# An antibody Fv against a LysM-like domain protein

The target was a LysM-like peptidoglycan-binding domain-containing protein from Gammaproteobacteria.

Target sequence: HFSSVVDTPKVSPSETTQGNWQSYQVQTGKTLAQLFRDNNLPVNDVFAMAQVEGSDKPLSNLKAGQEVKIMLDAQGAVTALAIETPENTEVLFSRQNDGSYRREH

Starting Fv, with heavy (HC) and light (LC) chains each numbered sequentially: VH: EVQLVQSGAEVKKPGSSVKVSCKASGYSSNYRLLHWVRQAPGQGLEWIGYIIPNPGYPKYAQKFQGRVTLTSDKSTSTAYMELSSLRSEDTAVYYCARQPRNNITLGVWGQGTTVTVSS VL: DIQMTQSPSSLSASVGDRVTITCRASEHIIEEVSWYQQKPGKVPKLLIYNIDSLEEGVPSRFSGSGSGTDFTLTISSLQPEDVATYYCQHHDVSMATFGQGTRLEIK

The two are predicted to dock like this:
Amino acid sequence: HFSSVVDTPKVSPSETTQGNWQSYQVQTGKTLAQLFRDNNLPVNDVFAMAQVEGSDKPLSNLKAGQEVKIMLDAQGAVTALAIETPENTEVLFSRQNDGSYRREH
Amino acid sequence: EVQLVQSGAEVKKPGSSVKVSCKASGYSSNYRLLHWVRQAPGQGLEWIGYIIPNPGYPKYAQKFQGRVTLTSDKSTSTAYMELSSLRSEDTAVYYCARQPRNNITLGVWGQGTTVTVSS
Amino acid sequence: DIQMTQSPSSLSASVGDRVTITCRASEHIIEEVSWYQQKPGKVPKLLIYNIDSLEEGVPSRFSGSGSGTDFTLTISSLQPEDVATYYCQHHDVSMATFGQGTRLEIK
Repeated sequence: HFSSVVDTPKVSPSETTQGNWQSYQVQTGKTLAQLFRDNNLPVNDVFAMAQVEGSDKPLSNLKAGQEVKIMLDAQGAVTALAIETPENTEVLFSRQNDGSYRREH
Repeated sequence: EVQLVQSGAEVKKPGSSVKVSCKASGYSSNYRLLHWVRQAPGQGLEWIGYIIPNPGYPKYAQKFQGRVTLTSDKSTSTAYMELSSLRSEDTAVYYCARQPRNNITLGVWGQGTTVTVSS
Repeated sequence: DIQMTQSPSSLSASVGDRVTITCRASEHIIEEVSWYQQKPGKVPKLLIYNIDSLEEGVPSRFSGSGSGTDFTLTISSLQPEDVATYYCQHHDVSMATFGQGTRLEIK
């Protein structure tokens, strides 16, 4: 239940749209924070993303079976998170240099 | 090993403000959420809010919205809770507590700061 | 805001007794429940996280269970050092709500 990717994840200074994404499934009755904890991911990043998730609250309204894609850098830090909404649109969060997050769409 | 050391006891008059500090030691606290919790004499624990020290984003319980301000100074690894417009019912012990990186629990608590509001 | 209601508010029991404290959430969407012990004059101490996971260093006589809106802390054989007030807690990205506490005493 931790990342099986231990080789050097690519951290591109110019392009991050083609990085190495790890996919996780939301289990019944589990929140995103619990998913992070269960997979040894930094839970505090969930709280940081929640500050910028917007009024539609896509991270707070995840449903069982929904796929969460998480990009990690070489140190195991989260650099991006993507999910697909029930309306088949992508929600994307990117980590900024100061450690905060921005919702890209 | 992380420890949280809080500022000393305060005696305040109604209508004034108090600012309690909470200094983290051990290793960097920049990635850890700090919660603030109070306990009035003979009463239970009451959550006030948390702050994400970097970039310093707070979240407040609705009861305290508008009277509480949570801040942090990453250069000193110190967080602050300021409560304004004090009343006698704000008399309590105020705790800071750390949420660790990989958990959503309050595993490390400061020693508490007694704030007494009296005329 | 979600409210956590503990039962009972206080109780007395004998050494060796099985003690059960319950916590009910006001809404069915509680995902994370933790239990804290606060001995007289001390700061709160985490006992149980994630409903039923025992924190390191906590005696195995403590256990947690529950789902939905109903959660339970159990002490299988009460010891004199277990005199304390016990709190359940729910928290998520928006809030961290404590129950009102259960004061446990030895008869």

Nothing was measured; all structures and effects on binding are a model's predictions.

## Variant 1

My guess from the prediction is that HC Y50->N, N102->I and I104->V with LC Y49->I greatly weakened binding. No reliable pose emerged. HC Y50 had packed on target F47 and hydrogen-bonded to Q51, while HC I104 covered target A33, V43 and F47. Shrinking both may have uncovered this hydrophobic patch, though no replacement was isolated.

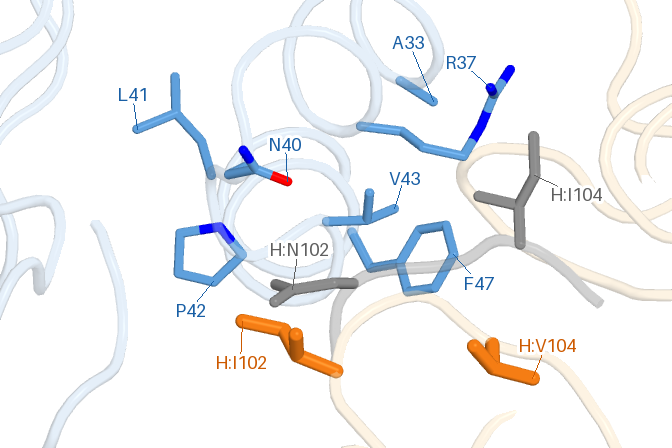
HC N102->I and I104->V near target R37, V43 and F47, with old side chains gray, new ones orange and the target blue. In every panel, a dashed line is a polar contact in that particular model; some don't hold up in repeat predictions, and the text doesn't count them.

## Variant 2

HC Y31->L with N102->R was expected to weaken binding severely. The complex could not be placed confidently. HC Y31 had made a backbone hydrogen bond to target N44, and HC N102 only grazed the target around R37 and P42, so the cause remained unclear.

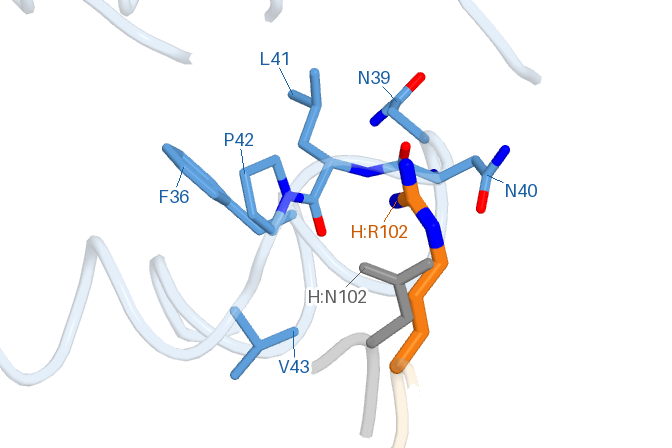
HC N102->R, overlaid on the parent pose, near target N40, L41 and P42.

## Variant 3

HC Y31->L and R101->Q, applied together, yielded a much looser predicted binder. HC R101 had rested on target P42 and paired backbones with V43 and N44. Glutamine could in principle do likewise, and without a trustworthy pose the contacts offered no explanation.

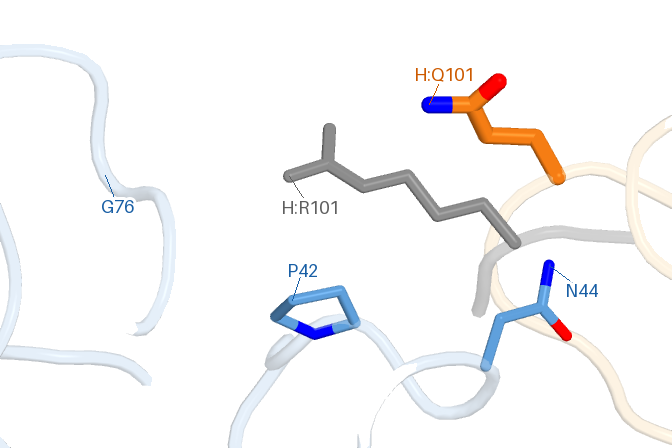
HC R101->Q, overlaid on the parent pose, near target P42 and N44.

## Variant 4

For this binder, HC N102->R with LC I30->N hindered modelled binding badly. Again the pose was uncertain. LC I30 had made no steady contact, so I suspected the arginine, shared with variant 2, which might bring unwelcome positive charge near target R37.

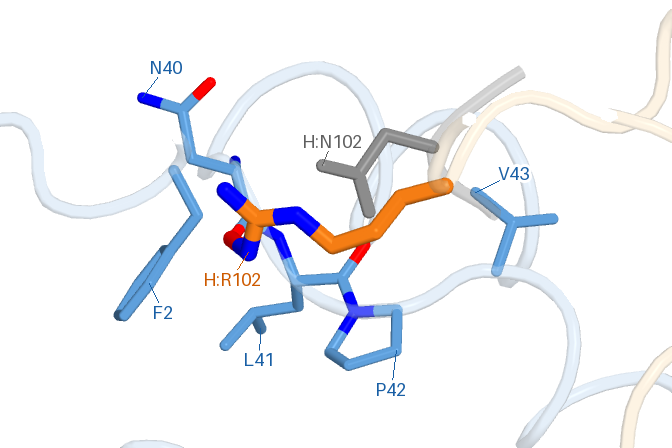
HC N102->R near target N40, P42 and V43.

## Variant 5

In the presence of HC Y31->S, predicted binding appeared enhanced, and this became the parent sequence. The tyrosine's backbone hydrogen bond to target N44 disappeared, and serine made no lasting contact. That bond was evidently dispensable, but the contacts did not explain the gain.

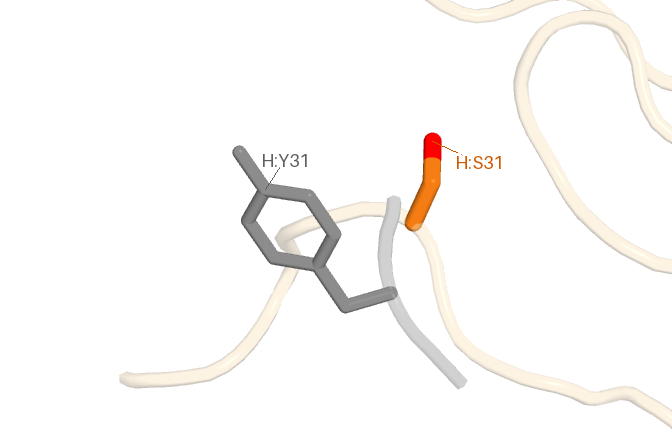
HC Y31->S, with the old binder overlaid on the new pose.

## Variant 6

My reading of the model is that HC P55->Y weakened binding sharply. Proline in CDR-H2 had packed on target S100, whereas tyrosine lay on G99. HC R101 lost its backbone pairing with target N44, although HC S31 gained a bond to N44 and LC N50 one to Q34. The compact, rigid proline probably suited this loop better, and it stayed.

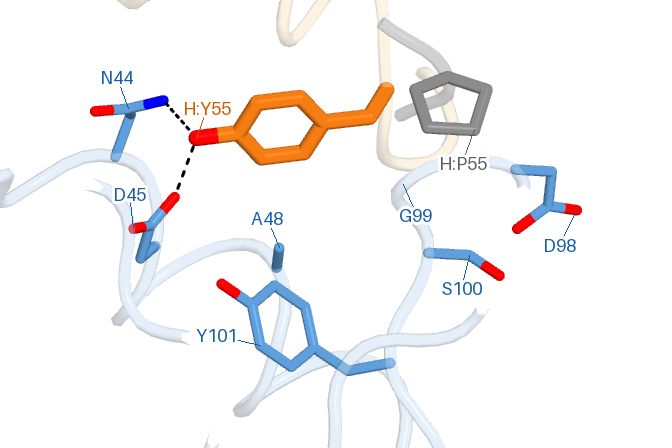
HC P55->Y near target G99 and S100, with the old binder overlaid on the new pose.

## Variant 7

HC P58->T with R101->Q was expected to improve binding, and both entered the parent sequence. HC position 58 still only brushed target Q51. HC Q101 kept the packing on target P42 and the backbone bond to V43, but not that to N44. Meanwhile, HC Y57 gained packing on target A48 and a hydrogen bond to the Y101 backbone. Removing the adjacent proline may have let it settle, though neither replacement was tested alone.

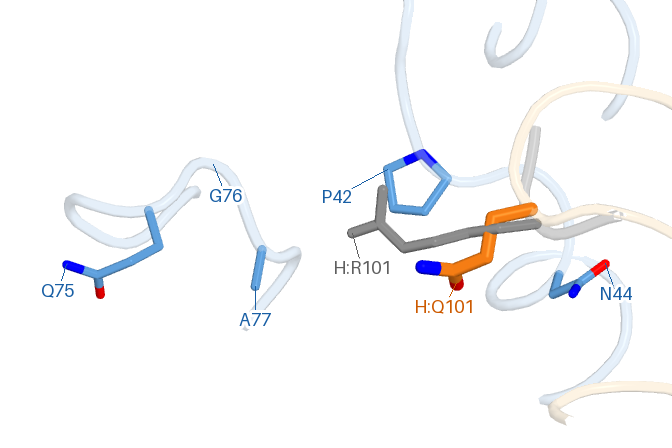
HC R101->Q near target P42 and N44.

## Variant 8

HC N54->G, N103->Q and I104->L with LC I30->N yielded a looser predicted binder and were dropped. HC G54 lost the hydrogen bond to the target D98 backbone, and the longer HC Q103 lost that to R37. HC L104 kept the same hydrophobic partners. LC N30 gained a backbone bond to target Q34, apparently too little compensation.

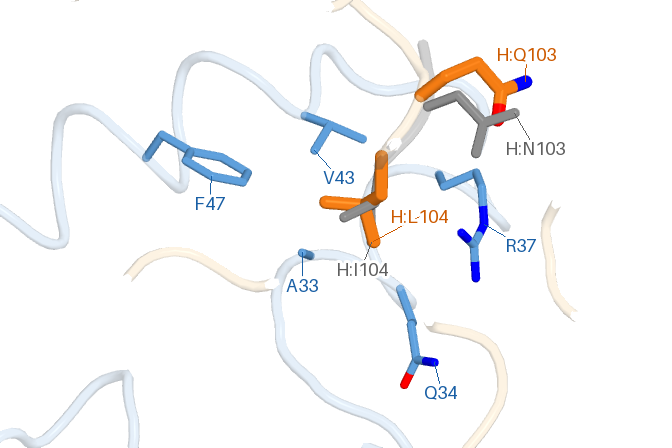
HC I104->L and N103->Q near target R37, V43 and F47.

## Variant 9

HC Y50->F, P100->V and N102->R with LC I30->V greatly hindered computed binding. HC F50 still packed on target F47 but lacked the hydroxyl for Q51, and LC V30 remained peripheral. HC R102 bonded to target N40, yet HC Q101 lost its backbone bond to V43 and HC N103 its bond to R37. The replacements at HC 100 and 102 may have unsettled CDR-H3.

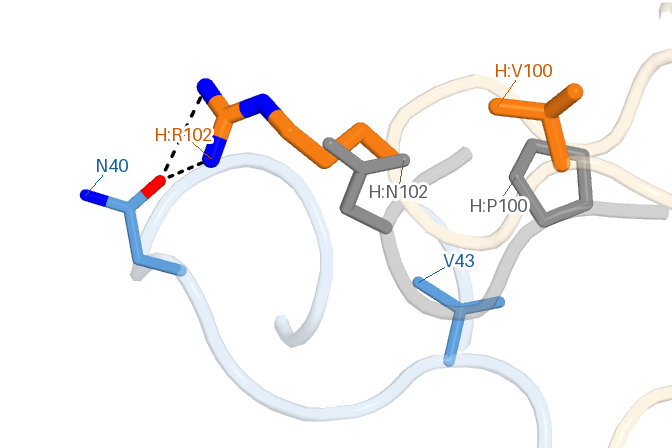
HC N102->R and P100->V near target N40 and V43.

## Variant 10

With HC Y57->D and LC Y49->D, modelled binding appeared greatly diminished. No dependable pose remained. HC Y57 had spanned target A48, Q51, V52 and S100 and bonded to the Y101 backbone, coverage a small charged aspartate could hardly supply. Framework residue LC Y49 had only skimmed target R37, making it the less likely cause.

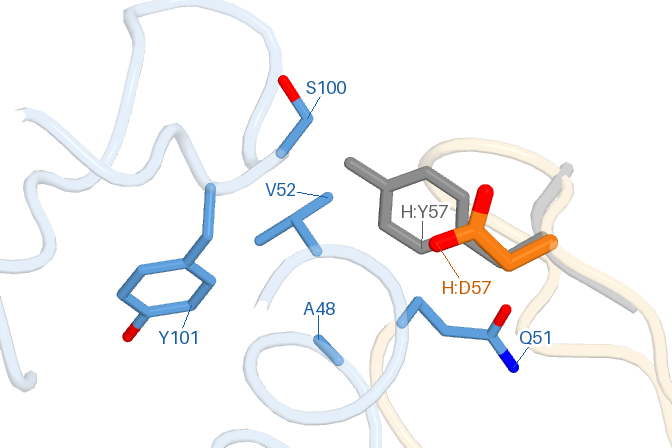
HC Y57->D, overlaid on the parent pose, near target A48, Q51, V52 and Y101.

## Variant 11

Going by the prediction, my guess is that LC E32->V weakened binding. Valine packed on target Q34 but could not keep the glutamate's salt bridge to R37, which also lost its bond from HC N103. HC Q101 gained a hydrogen bond to target N44, but the arginine's polar partners seemed to matter more. Glutamate stayed.

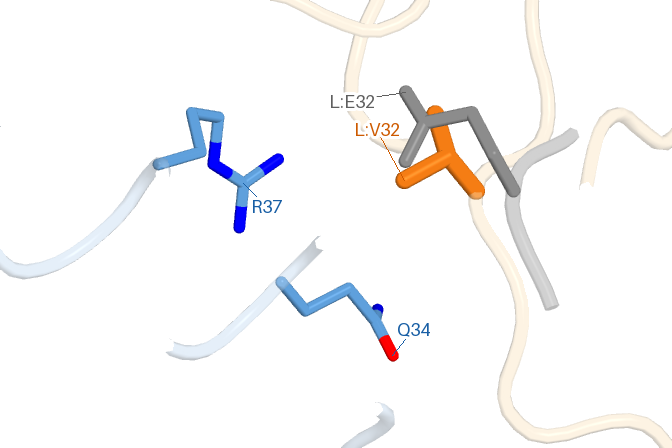
LC E32->V near target Q34 and R37.

## Variant 12

HC I52->A with I104->L was expected to weaken binding substantially. The model found no convincing pose. Both isoleucines had packed on target F47, with HC I52 also covering A48. Alanine probably left a gap there, since variant 8 had held a pose with the same leucine.

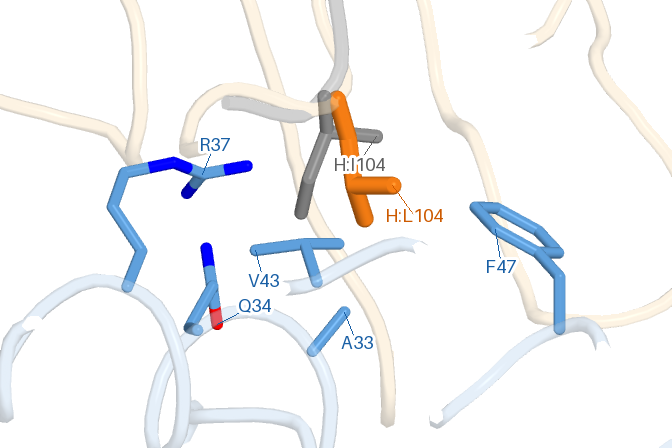
HC I104->L near target A33, V43 and F47.

## Variant 13

HC S31->L, R32->Q and N54->G with LC E31->D yielded a tighter predicted binder, the new parent sequence. HC L31 made no steady contact and HC Q32 only grazed target N44. HC G54 gave up the bond to target D98, LC D31 eased off T31, and HC Y50 lost its bond to Q51.

The gains lay elsewhere: HC P55 packed on target G99, and HC Q101 packed on N44 and bonded to its backbone. The loops may have seated better, but no single replacement could be credited. HC L31 and Q101 had fared badly together in variant 3, so their context evidently mattered.

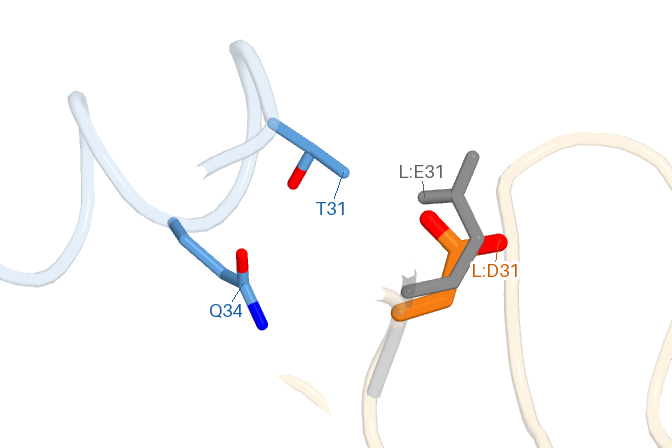
LC E31->D near target T31 and Q34.

## Variant 14

For this binder, HC I104->L hindered predicted binding and was not kept. Leucine still packed on target A33, V43 and F47 but missed Q34. Since the two side chains are isomers, the site seemed to prefer isoleucine's beta-branched shape.

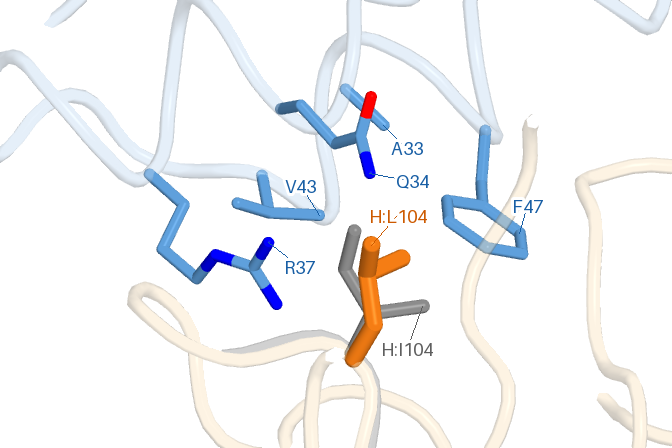
HC I104->L near target A33, Q34, V43 and F47.

## Variant 15

In the presence of HC L31->Y, Q101->R and I104->F with LC E32->D, computed binding appeared much diminished. HC Y31 and R101 regained their backbone bonds to target N44, and LC D32 kept the salt bridge to R37. HC F104 contacted target R37 instead of Q34. HC N102 gained a bond to target N40, but HC N103 lost R37 and HC Q99 its backbone bond to N44. The bulky ring may have crowded CDR-H3, though it was not isolated.

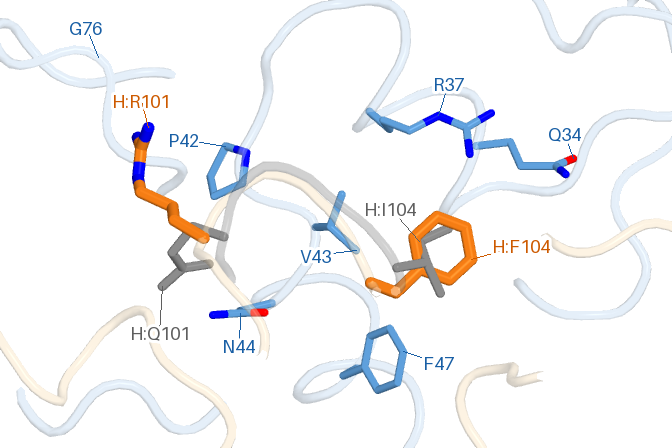
HC Q101->R and I104->F near target R37, N44 and F47.

## Variant 16

My guess from the model is that HC P100->S weakened binding greatly. Both residues hardly touched target N44, yet HC Q99 and Q101 each lost a hydrogen bond to it, and HC N103 lost its bond to R37. LC D31 gained a salt bridge to target R37 and packing on Q34, without rescuing the variant. Proline probably held CDR-H3 in shape, consistent with variant 9.

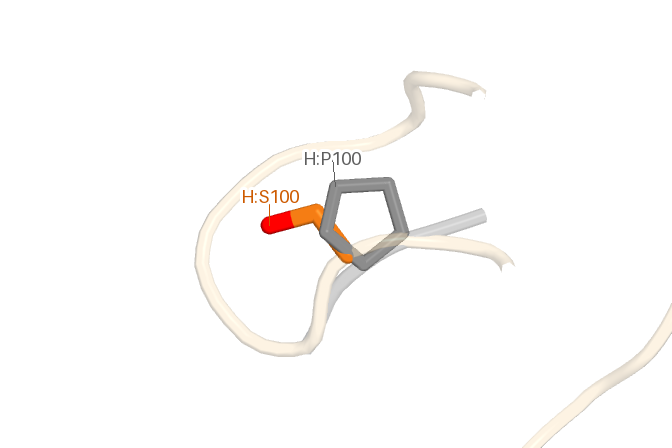
Close-up of HC P100->S.

## What the target wants

Variant 13 was best overall, with a confidently modelled interface and far better predicted binding than the start. It carried HC Y31->L, R32->Q, N54->G, P58->T and R101->Q, plus LC E31->D.

Final sequence: VH: EVQLVQSGAEVKKPGSSVKVSCKASGYSSNLQLLHWVRQAPGQGLEWIGYIIPGPGYTKYAQKFQGRVTLTSDKSTSTAYMELSSLRSEDTAVYYCARQPQNNITLGVWGQGTTVTVSS VL: DIQMTQSPSSLSASVGDRVTITCRASEHIIDEVSWYQQKPGKVPKLLIYNIDSLEEGVPSRFSGSGSGTDFTLTISSLQPEDVATYYCQHHDVSMATFGQGTRLEIK

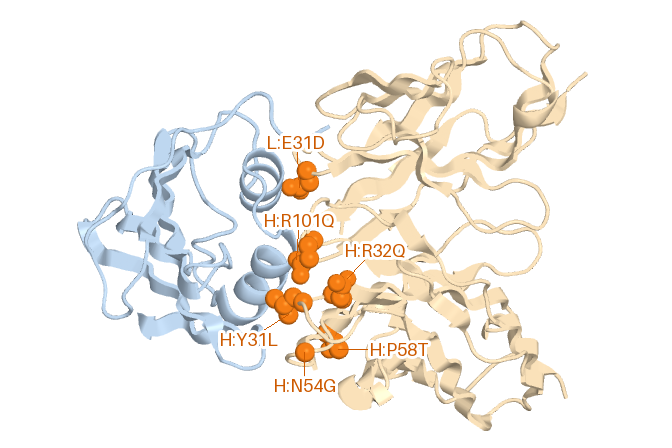
The final complex, with the target pale blue, the binder pale orange and replaced side chains as orange spheres.

The predictions favored a snug, largely hydrophobic collar around target F47, formed by HC L33, Y50, I52 and I104 with LC H91 and V93. Isoleucine suited HC 104 best. An aromatic ring at HC 57 covered target A48, Q51 and V52.

Polar partners were favored alongside: glutamines at HC 99 and 101 for target N44, and an acid at LC 32 with asparagines at HC 103 and LC 50 for target R37.

The predictions argued against replacing the prolines at HC 55 and 100, removing the LC 32 charge or, less certainly, shrinking the collar or placing arginine at HC 102. New contacts did not pay off when they came with the loss of CDR-H3's hydrogen bond to target R37.